# Side-chain chemistry at an antibody interface with a Moraxella ExbD/TolR protein

The site considered here, on an ExbD/TolR family protein from *Moraxella atlantae*, spans a helix, a strand and neighboring loops. It intersperses hydrophobic side chains with polar ones, so an antibody Fv must cover nonpolar surface without stranding groups that need water or a hydrogen-bond partner. All structures, and all judgments of whether binding rises, falls or holds, come from computation rather than measurement.

Target sequence: MQISIDKNGQLFWDDTAITFAELDTRFAEQGRLAEPPTIQLCADQDSRYDTVAQVLATASQNQLTKIAFVNDL

Starting Fv: VH: EVQLVESGGGLVQPGGSLRLSCAASGFTFSSYAMHWVRQAPGKGLEWVARIDPDDGSTRYADSVKGRFTISADTSKNTAYLQMNSLRAEDTAVYYCAKNLLFEYWDFFDVWGQGTLVTVSS VL: DIQMTQSPSSLSASVGDRVTITCRASQDIYQYGLDSLAWYQQKPGKAPKLLIYWAFFLQSGVPSRFSGSGSGTDFTLTISSLQPEDFATYYCQQGKSSPWTFGQGTKVEIK

In silico complex, binder last:
Amino acid sequence: MQISIDKNGQLFWDDTAITFAELDTRFAEQGRLAEPPTIQLCADQDSRYDTVAQVLATASQNQLTKIAFVNDL
Amino acid sequence: EVQLVESGGGLVQPGGSLRLSCAASGFTFSSYAMHWVRQAPGKGLEWVARIDPDDGSTRYADSVKGRFTISADTSKNTAYLQMNSLRAEDTAVYYCAKNLLFEYWDFFDVWGQGTLVTVSS
Amino acid sequence: DIQMTQSPSSLSASVGDRVTITCRASQDIYQYGLDSLAWYQQKPGKAPKLLIYWAFFLQSGVPSRFSGSGSGTDFTLTISSLQPEDFATYYCQQGKSSPWTFGQGTKVEIK
């Protein structure tokens, strides 16, 4: 799946806007899979440093530790 | 509860061998890289070795390359450090530590209590 | 190899003091939008405890009097009001590349 962060700090799961609370719930579901997926992270270059860190910390807390960084084209 | 427990330390003569174990519980073992970090008496911390339990890839500090081997048994949730050709300078407390994330940033969020290795004649 | 240099090597302080410890990397440890720097606390006879990672991000369960700042090569750990349980040795560590190196440590002692 792809997680996107726009310049205003809005989170997207693939193309759907989500909240941090929903992100945590969905990450927990994915972390319980037999083979947890790779997170594709696409963060706007102007996105807040602390927002990027919080997304990644939430992933790690839910045992999702395979991350691929994707540049927006 | 995430827990790491080291065992296998002891007194050994120079040139001898020892195998350390790190039993893990409370997390998905294959999701995180495992490390060994050592601390000589009264000294700072020195990273020793890393294994990714998923693909088996390894890294070693130059001071131990060719002498130490890190391995993992995912069926037992256990990492190992095989130490051969031991030297006096290998005398230290050996900690196992869990990586927070196994790629890009290696930070050690959970540590065992350590096991002492003394290399002395 | 990336060398990590801490300053000071030791300090004496009283309960309630603001304490600042610095760490310098021999090269940039910025990676994928975050600085690859962690801070650890270690008490005698105990394993190190992770306090802060990504230079500023507080590990769960760590009191808010601990904070981190800096970027690139120059980093700072601050204890805003030193408590009796904070007398320990503190280490910085770069998490960017093998070998994963630590600073030499800063011992914080009671005055």

Numbering is sequential along each chain. Antibody residues are marked heavy or light, and unmarked residues belong to the target. Each design is made from the running best and compared with it.

## 1. Heavy W105G + light F57H

Heavy W105, in CDR-H3, rests on L56 and F69, while light F57, in CDR-L2, covers A53, Q54 and A57. The predicted effect is negative. No reliable pose emerges, but removing one hydrophobic ring and making another more polar plausibly costs buried surface.

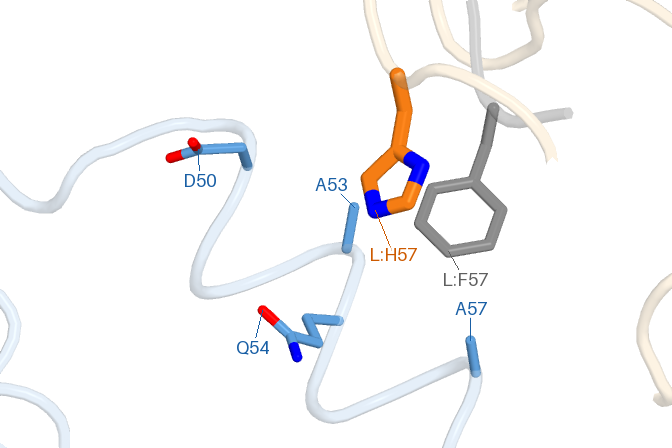
Light F57H beside D50, A53, Q54 and A57, with the old side chain gray, the new one orange and target residues blue. Throughout, dashed lines are the polar contacts of just the one model drawn; some don't hold up in repeat predictions, and the text doesn't count them.

## 2. Heavy Y32L + heavy F102W

Heavy Y32, in CDR-H1, meets Q63 and T65, and heavy F102, in CDR-H3, also touches T65. This pair is computed to be unfavorable. Its placement is uncertain, although either substitution could disturb the fit around T65.

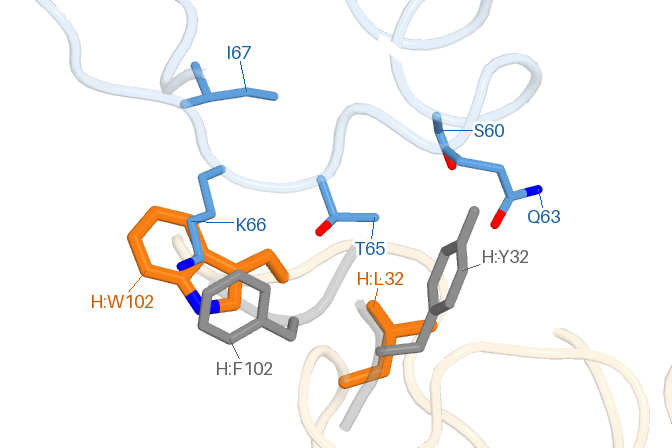
Heavy F102W and Y32L near S60, Q63, T65, K66 and I67.

## 3. Heavy D54Y + light F57L

Heavy D54, in CDR-H2, grazes K66, and light F57 lies across A53, Q54 and A57. The design is expected to be a weaker binder. There is no dependable pose to explain why, though losing a negative charge near a lysine may contribute.

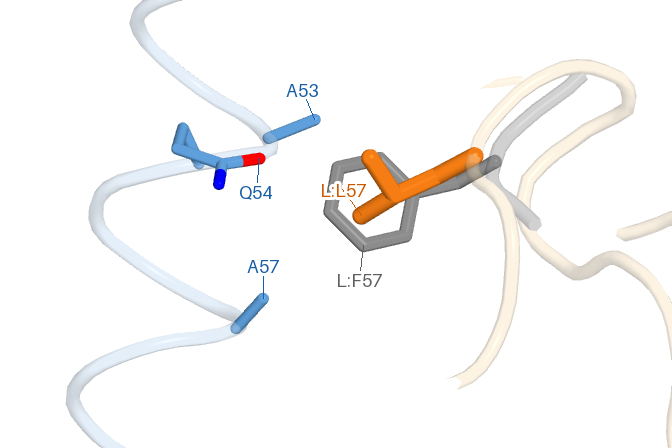
Light F57L with A53, Q54 and A57.

## 4. Heavy Y32L + heavy L101A

Heavy Y32 contacts Q63 and T65, while heavy L101 reaches S60 and I67. Shrinking both is predicted to destabilize the complex. The pose is unresolved, and although Y32L has now appeared in two losses, it has not been tested alone.

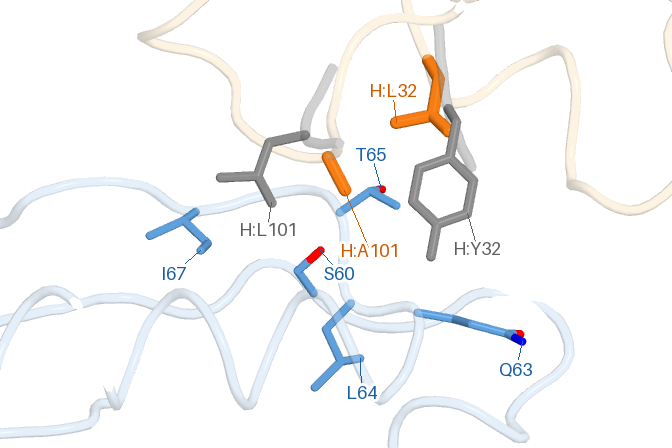
Heavy L101A and Y32L near S60, Q63, L64, T65 and I67.

## 5. Light G33L + light F57L

Light G33, in CDR-L1, only brushes Y49, whereas light F57 covers A53, Q54 and A57. The predicted effect is positive, and both substitutions enter the running best. Light L33 and its neighbor L34 now reach V52. Light L57 makes only glancing contact, and heavy L100 loses a backbone hydrogen bond to S60. New hydrophobic burial at V52 is a likely source of the gain, though the substitutions are not separated.

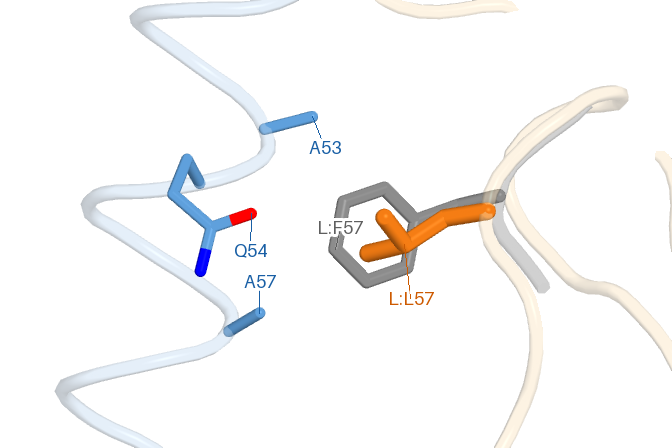
Light F57L against A53, Q54 and A57.

## 6. Heavy Y32Q + heavy Y104L

Heavy Y32 leans on T65. Heavy Y104 lies against I67 and F69 and hydrogen-bonds to the I67 backbone. Replacing both tyrosines is computed to be unfavorable. Heavy L104 keeps the packing but not the bond, heavy Q32 scarcely reaches T65, and heavy F102 loses contact with K66. Together these suggest a looser hold on the strand.

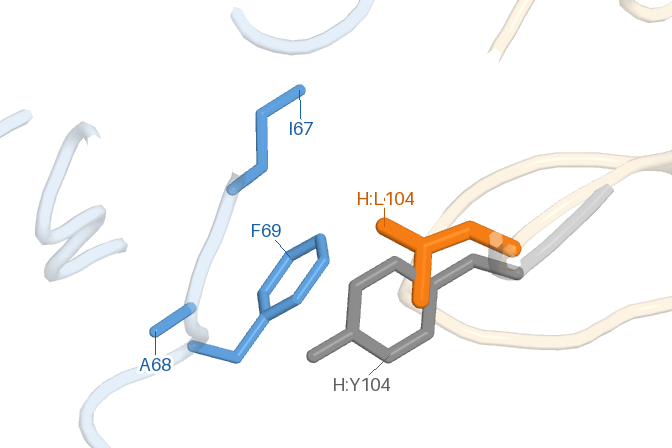
Heavy Y104L beside I67, A68 and F69.

## 7. Light L34F + light F56Y

Light L34 sits against Y49, V52 and A53, and light F56 against Y49, D50 and A53. A weaker binder is expected. Light F34 extends to L56, but heavy W105 loses that residue, light L33 leaves V52, and light Y56 retains only Y49. The larger side chains may displace useful packing, which added contacts from heavy T28 and Y32 to Q63 do not offset.

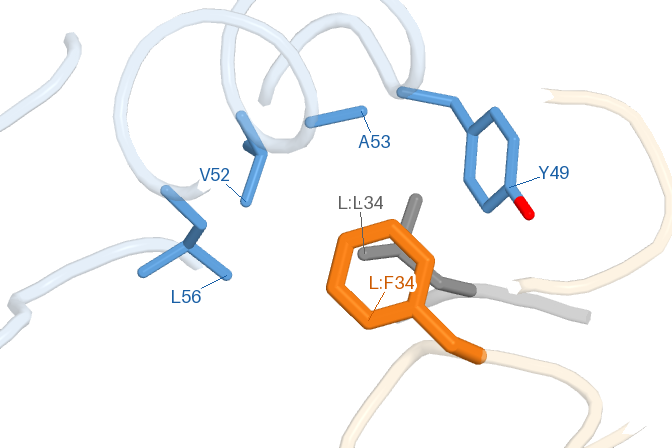
Light L34F among Y49, V52, A53 and L56.

## 8. Heavy Y104D + light L34I

Heavy Y104 engages I67 and F69, and light L34 meets the helix at Y49, V52 and A53. The predicted effect is strongly negative, with no trustworthy pose. A carboxylate beside hydrophobic strand residues could be costly, as could the altered branching of isoleucine.

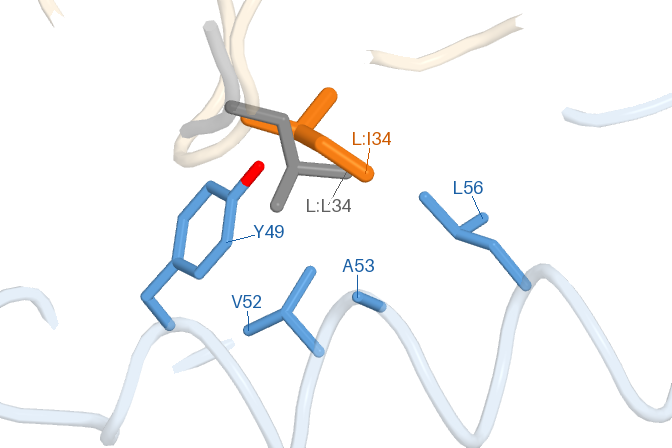
Light L34I with Y49, V52, A53 and L56.

## 9. Heavy L100S + heavy W105Q

Heavy L100 skims S60, while heavy W105 spans L56 and F69. These substitutions are predicted to destabilize the complex greatly. The binder cannot be placed with confidence. Both designs that remove the tryptophan fare poorly, consistent with a need for a large nonpolar group between helix and strand.

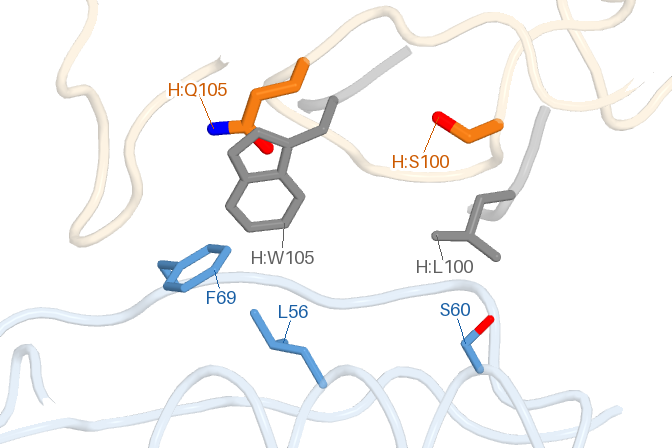
Heavy W105Q and L100S near L56, S60 and F69.

## 10. Light Y32F + light L33V

Light Y32 touches F69, and light L33 touches V52. The design is computed to be unfavorable. Both contacts survive, but light L34 loses V52, while heavy T28 and Y32 gain hydrogen bonds to Q63 and the S60 backbone, respectively. These mixed changes do not clearly explain the result.

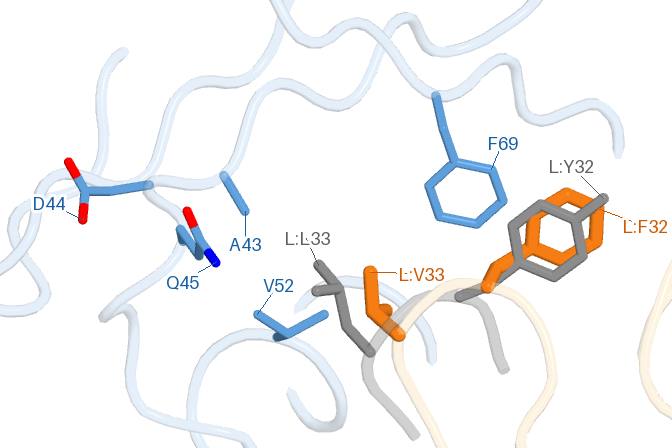
Light L33V and Y32F near A43, D44, Q45, V52 and F69.

## 11. Heavy L100F + light L57F

Heavy L100 lies just within reach of S60, and light L57 grazes A53, Q54 and A57. A much weaker binder is expected, and its pose is uncertain. Since the starting design accommodates light F57, crowding by heavy F100 is a reasonable but unproven cause.

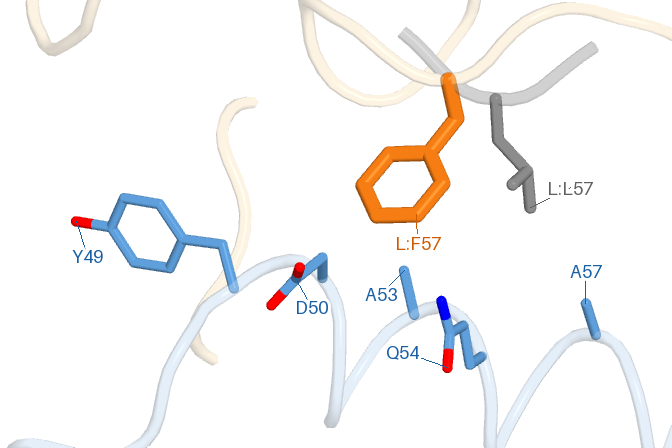
Light L57F beside Y49, D50, A53, Q54 and A57.

## 12. Heavy S31D + light Q31H

Heavy S31 forms a backbone hydrogen bond with T65, while light Q31 has no persistent target contact. The pair is computed to be strongly favorable and is carried forward. Heavy D31 rests against T65 in place of that bond, light H31 stays clear of the target, and light L33 gains D44. So large a gain is not evident from these contacts, and attraction to nearby K66 or a shift in CDR-L1 remains conjecture.

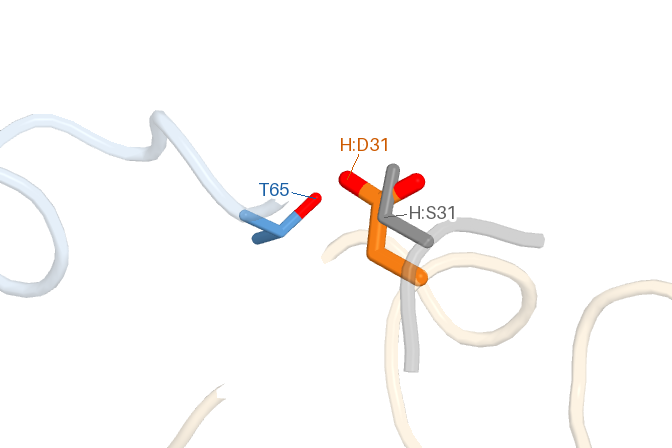
Heavy S31D next to T65.

## 13. Light L33F + light Y53R

Light L33 now nestles among A43, D44, Q45, V52, F69 and L73, while light Y53, a framework residue, brushes A57. The predicted effect is sharply negative. Light F33 keeps only A43, V52 and F69, and light R53 remains marginal. Light L57 gains A53, but light D35 and W54 lose backbone hydrogen bonds to Y49. The rigid ring may fit this recess poorly, although the new charge could also contribute.

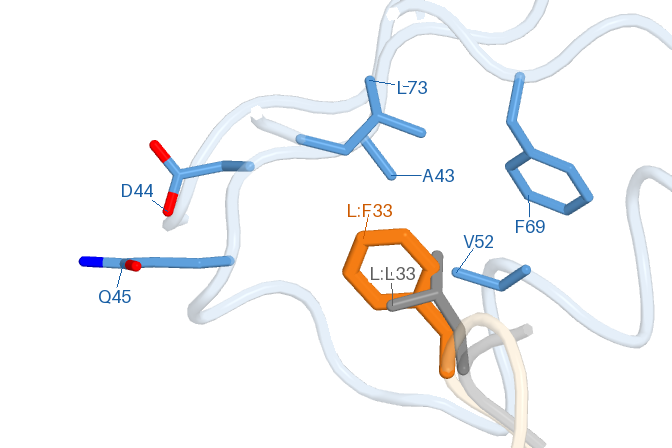
Light L33F among A43, D44, Q45, V52, F69 and L73.

## 14. Heavy Y104D + light D35L

Heavy Y104 covers I67 and F69 and bonds to the I67 backbone. Light D35 lies against Y49, with both a backbone and a further hydrogen bond. The changes are predicted to destabilize the complex severely. Heavy D104 hardly reaches the strand, light L35 keeps the packing and backbone bond alone, and light L33 loses A43, D44 and V52. As in design 8, aspartate seems a poor match for the hydrophobic strand surface.

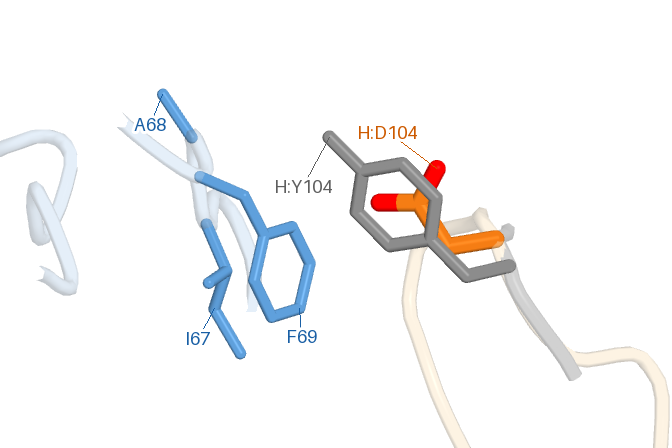
Heavy Y104D beside I67, A68 and F69.

## 15. Light Y32V + light D35W

Light Y32 contacts F69 and L73, and light D35 hydrogen-bonds to Y49. This design is expected to bind far more weakly. Light W35 retains only the packing and backbone bond with Y49, and both light V32 and L33 lose L73, the latter also leaving D44. Redistributing bulk along CDR-L1 probably spoils its fit.

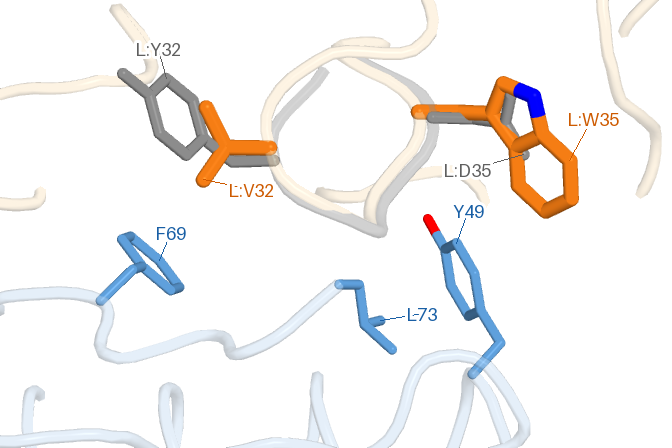
Light D35W and Y32V near Y49, F69 and L73.

## 16. Heavy L101P + light D35E

Heavy L101 now only skims S60, while light D35 holds Y49 through packing and hydrogen bonds. The substitutions are predicted to stabilize the complex and join the running best. Heavy P101 settles against S60 and T65, and heavy W105 gains I67. Light E35 keeps the packing and backbone bond with Y49 but not the other bond, and heavy Y104 loses its bond to I67. Proline may stiffen CDR-H3 in a shape whose packing outweighs those losses.

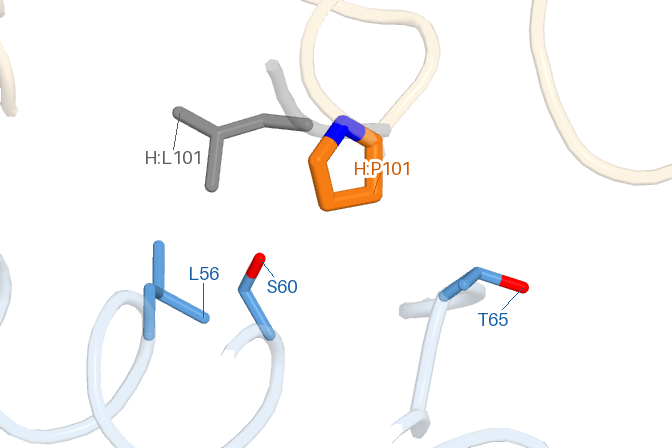
Heavy L101P with L56, S60 and T65.

## 17. Heavy D31A + light L34I

Heavy D31 rests on T65, and light L34 on Y49, V52 and A53. The result is computed to be highly unfavorable. Heavy A31 nearly loses T65, and light I34 trades V52 for L56. Heavy Y104 regains its hydrogen bond and light W54 reaches A57, but heavy W105 loses I67, light Y32 loses L73 and light L33 loses A43. Either the missing charge or the changed branching could be responsible.

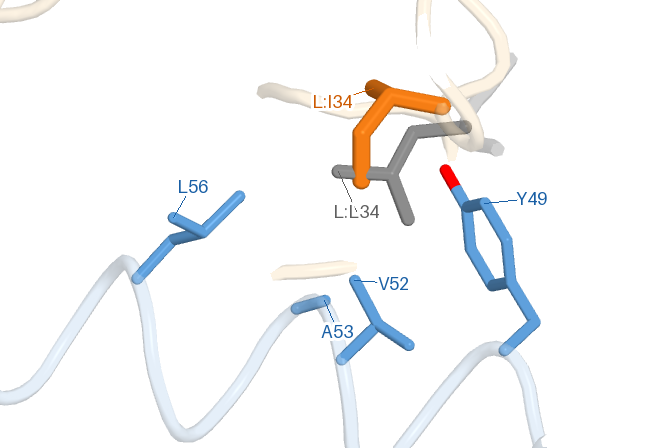
Light L34I against Y49, V52, A53 and L56.

## 18. Heavy F102H + light L33V

Heavy F102 contacts L56, S60, T65, K66 and I67, with a backbone-to-backbone hydrogen bond to T65. Light L33 occupies the recess around A43, V52 and F69. The predicted effect is large and negative. No reliable pose is available, but smaller side chains at two extensively packed positions would plausibly leave gaps.

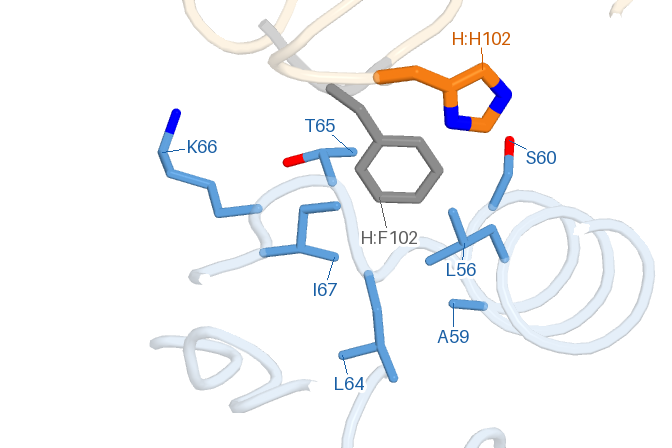
Heavy F102H, with the variant laid onto the earlier design's pose, among L56, A59, S60, L64, T65, K66 and I67.

## What the target asks of a binder

Design 16 is the overall best. It carries heavy S31D + L101P and light Q31H + G33L + D35E + F57L, has a confidently modelled interface, and is expected to be a much stronger binder than the start.

Final Fv: VH: EVQLVESGGGLVQPGGSLRLSCAASGFTFSDYAMHWVRQAPGKGLEWVARIDPDDGSTRYADSVKGRFTISADTSKNTAYLQMNSLRAEDTAVYYCAKNLPFEYWDFFDVWGQGTLVTVSS VL: DIQMTQSPSSLSASVGDRVTITCRASQDIYHYLLESLAWYQQKPGKAPKLLIYWAFLLQSGVPSRFSGSGSGTDFTLTISSLQPEDFATYYCQQGKSSPWTFGQGTKVEIK

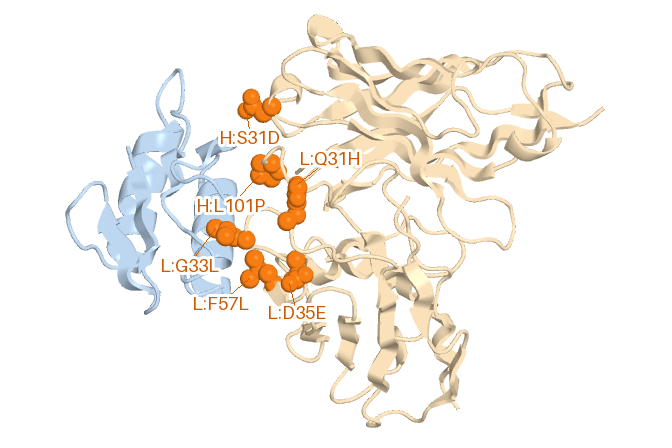
The final complex, with the target pale blue, the binder pale orange and side chains that differ from the start as orange spheres.

Because substitutions came in pairs, individual preferences are inferred. On the heavy chain, the predictions favor aromatic F102, Y104 and W105 over the surface formed by L56, I67 and F69, with P101 against S60 and T65. Heavy D31 and Y32 adjoin T65, and heavy D54 supplies a salt bridge to K66.

On the light chain, they favor leucines at 33 and 34 around V52, Y32 against F69 and L73, and W54 and F56 along the helix. An acidic residue at light 35 is favored beside Y49, although its backbone bond and packing appear to suffice for contact. Light 57 needs no aromatic ring.

The predictions argue against small or polar replacements for the CDR-H3 aromatics, especially aspartate at heavy 104, and against removing the heavy-chain acids near K66. They also disfavor β-branched or aromatic replacements for the light-chain leucines at 33 and 34. Overall, they favor closely fitted hydrophobic packing, even at the cost of an occasional hydrogen bond.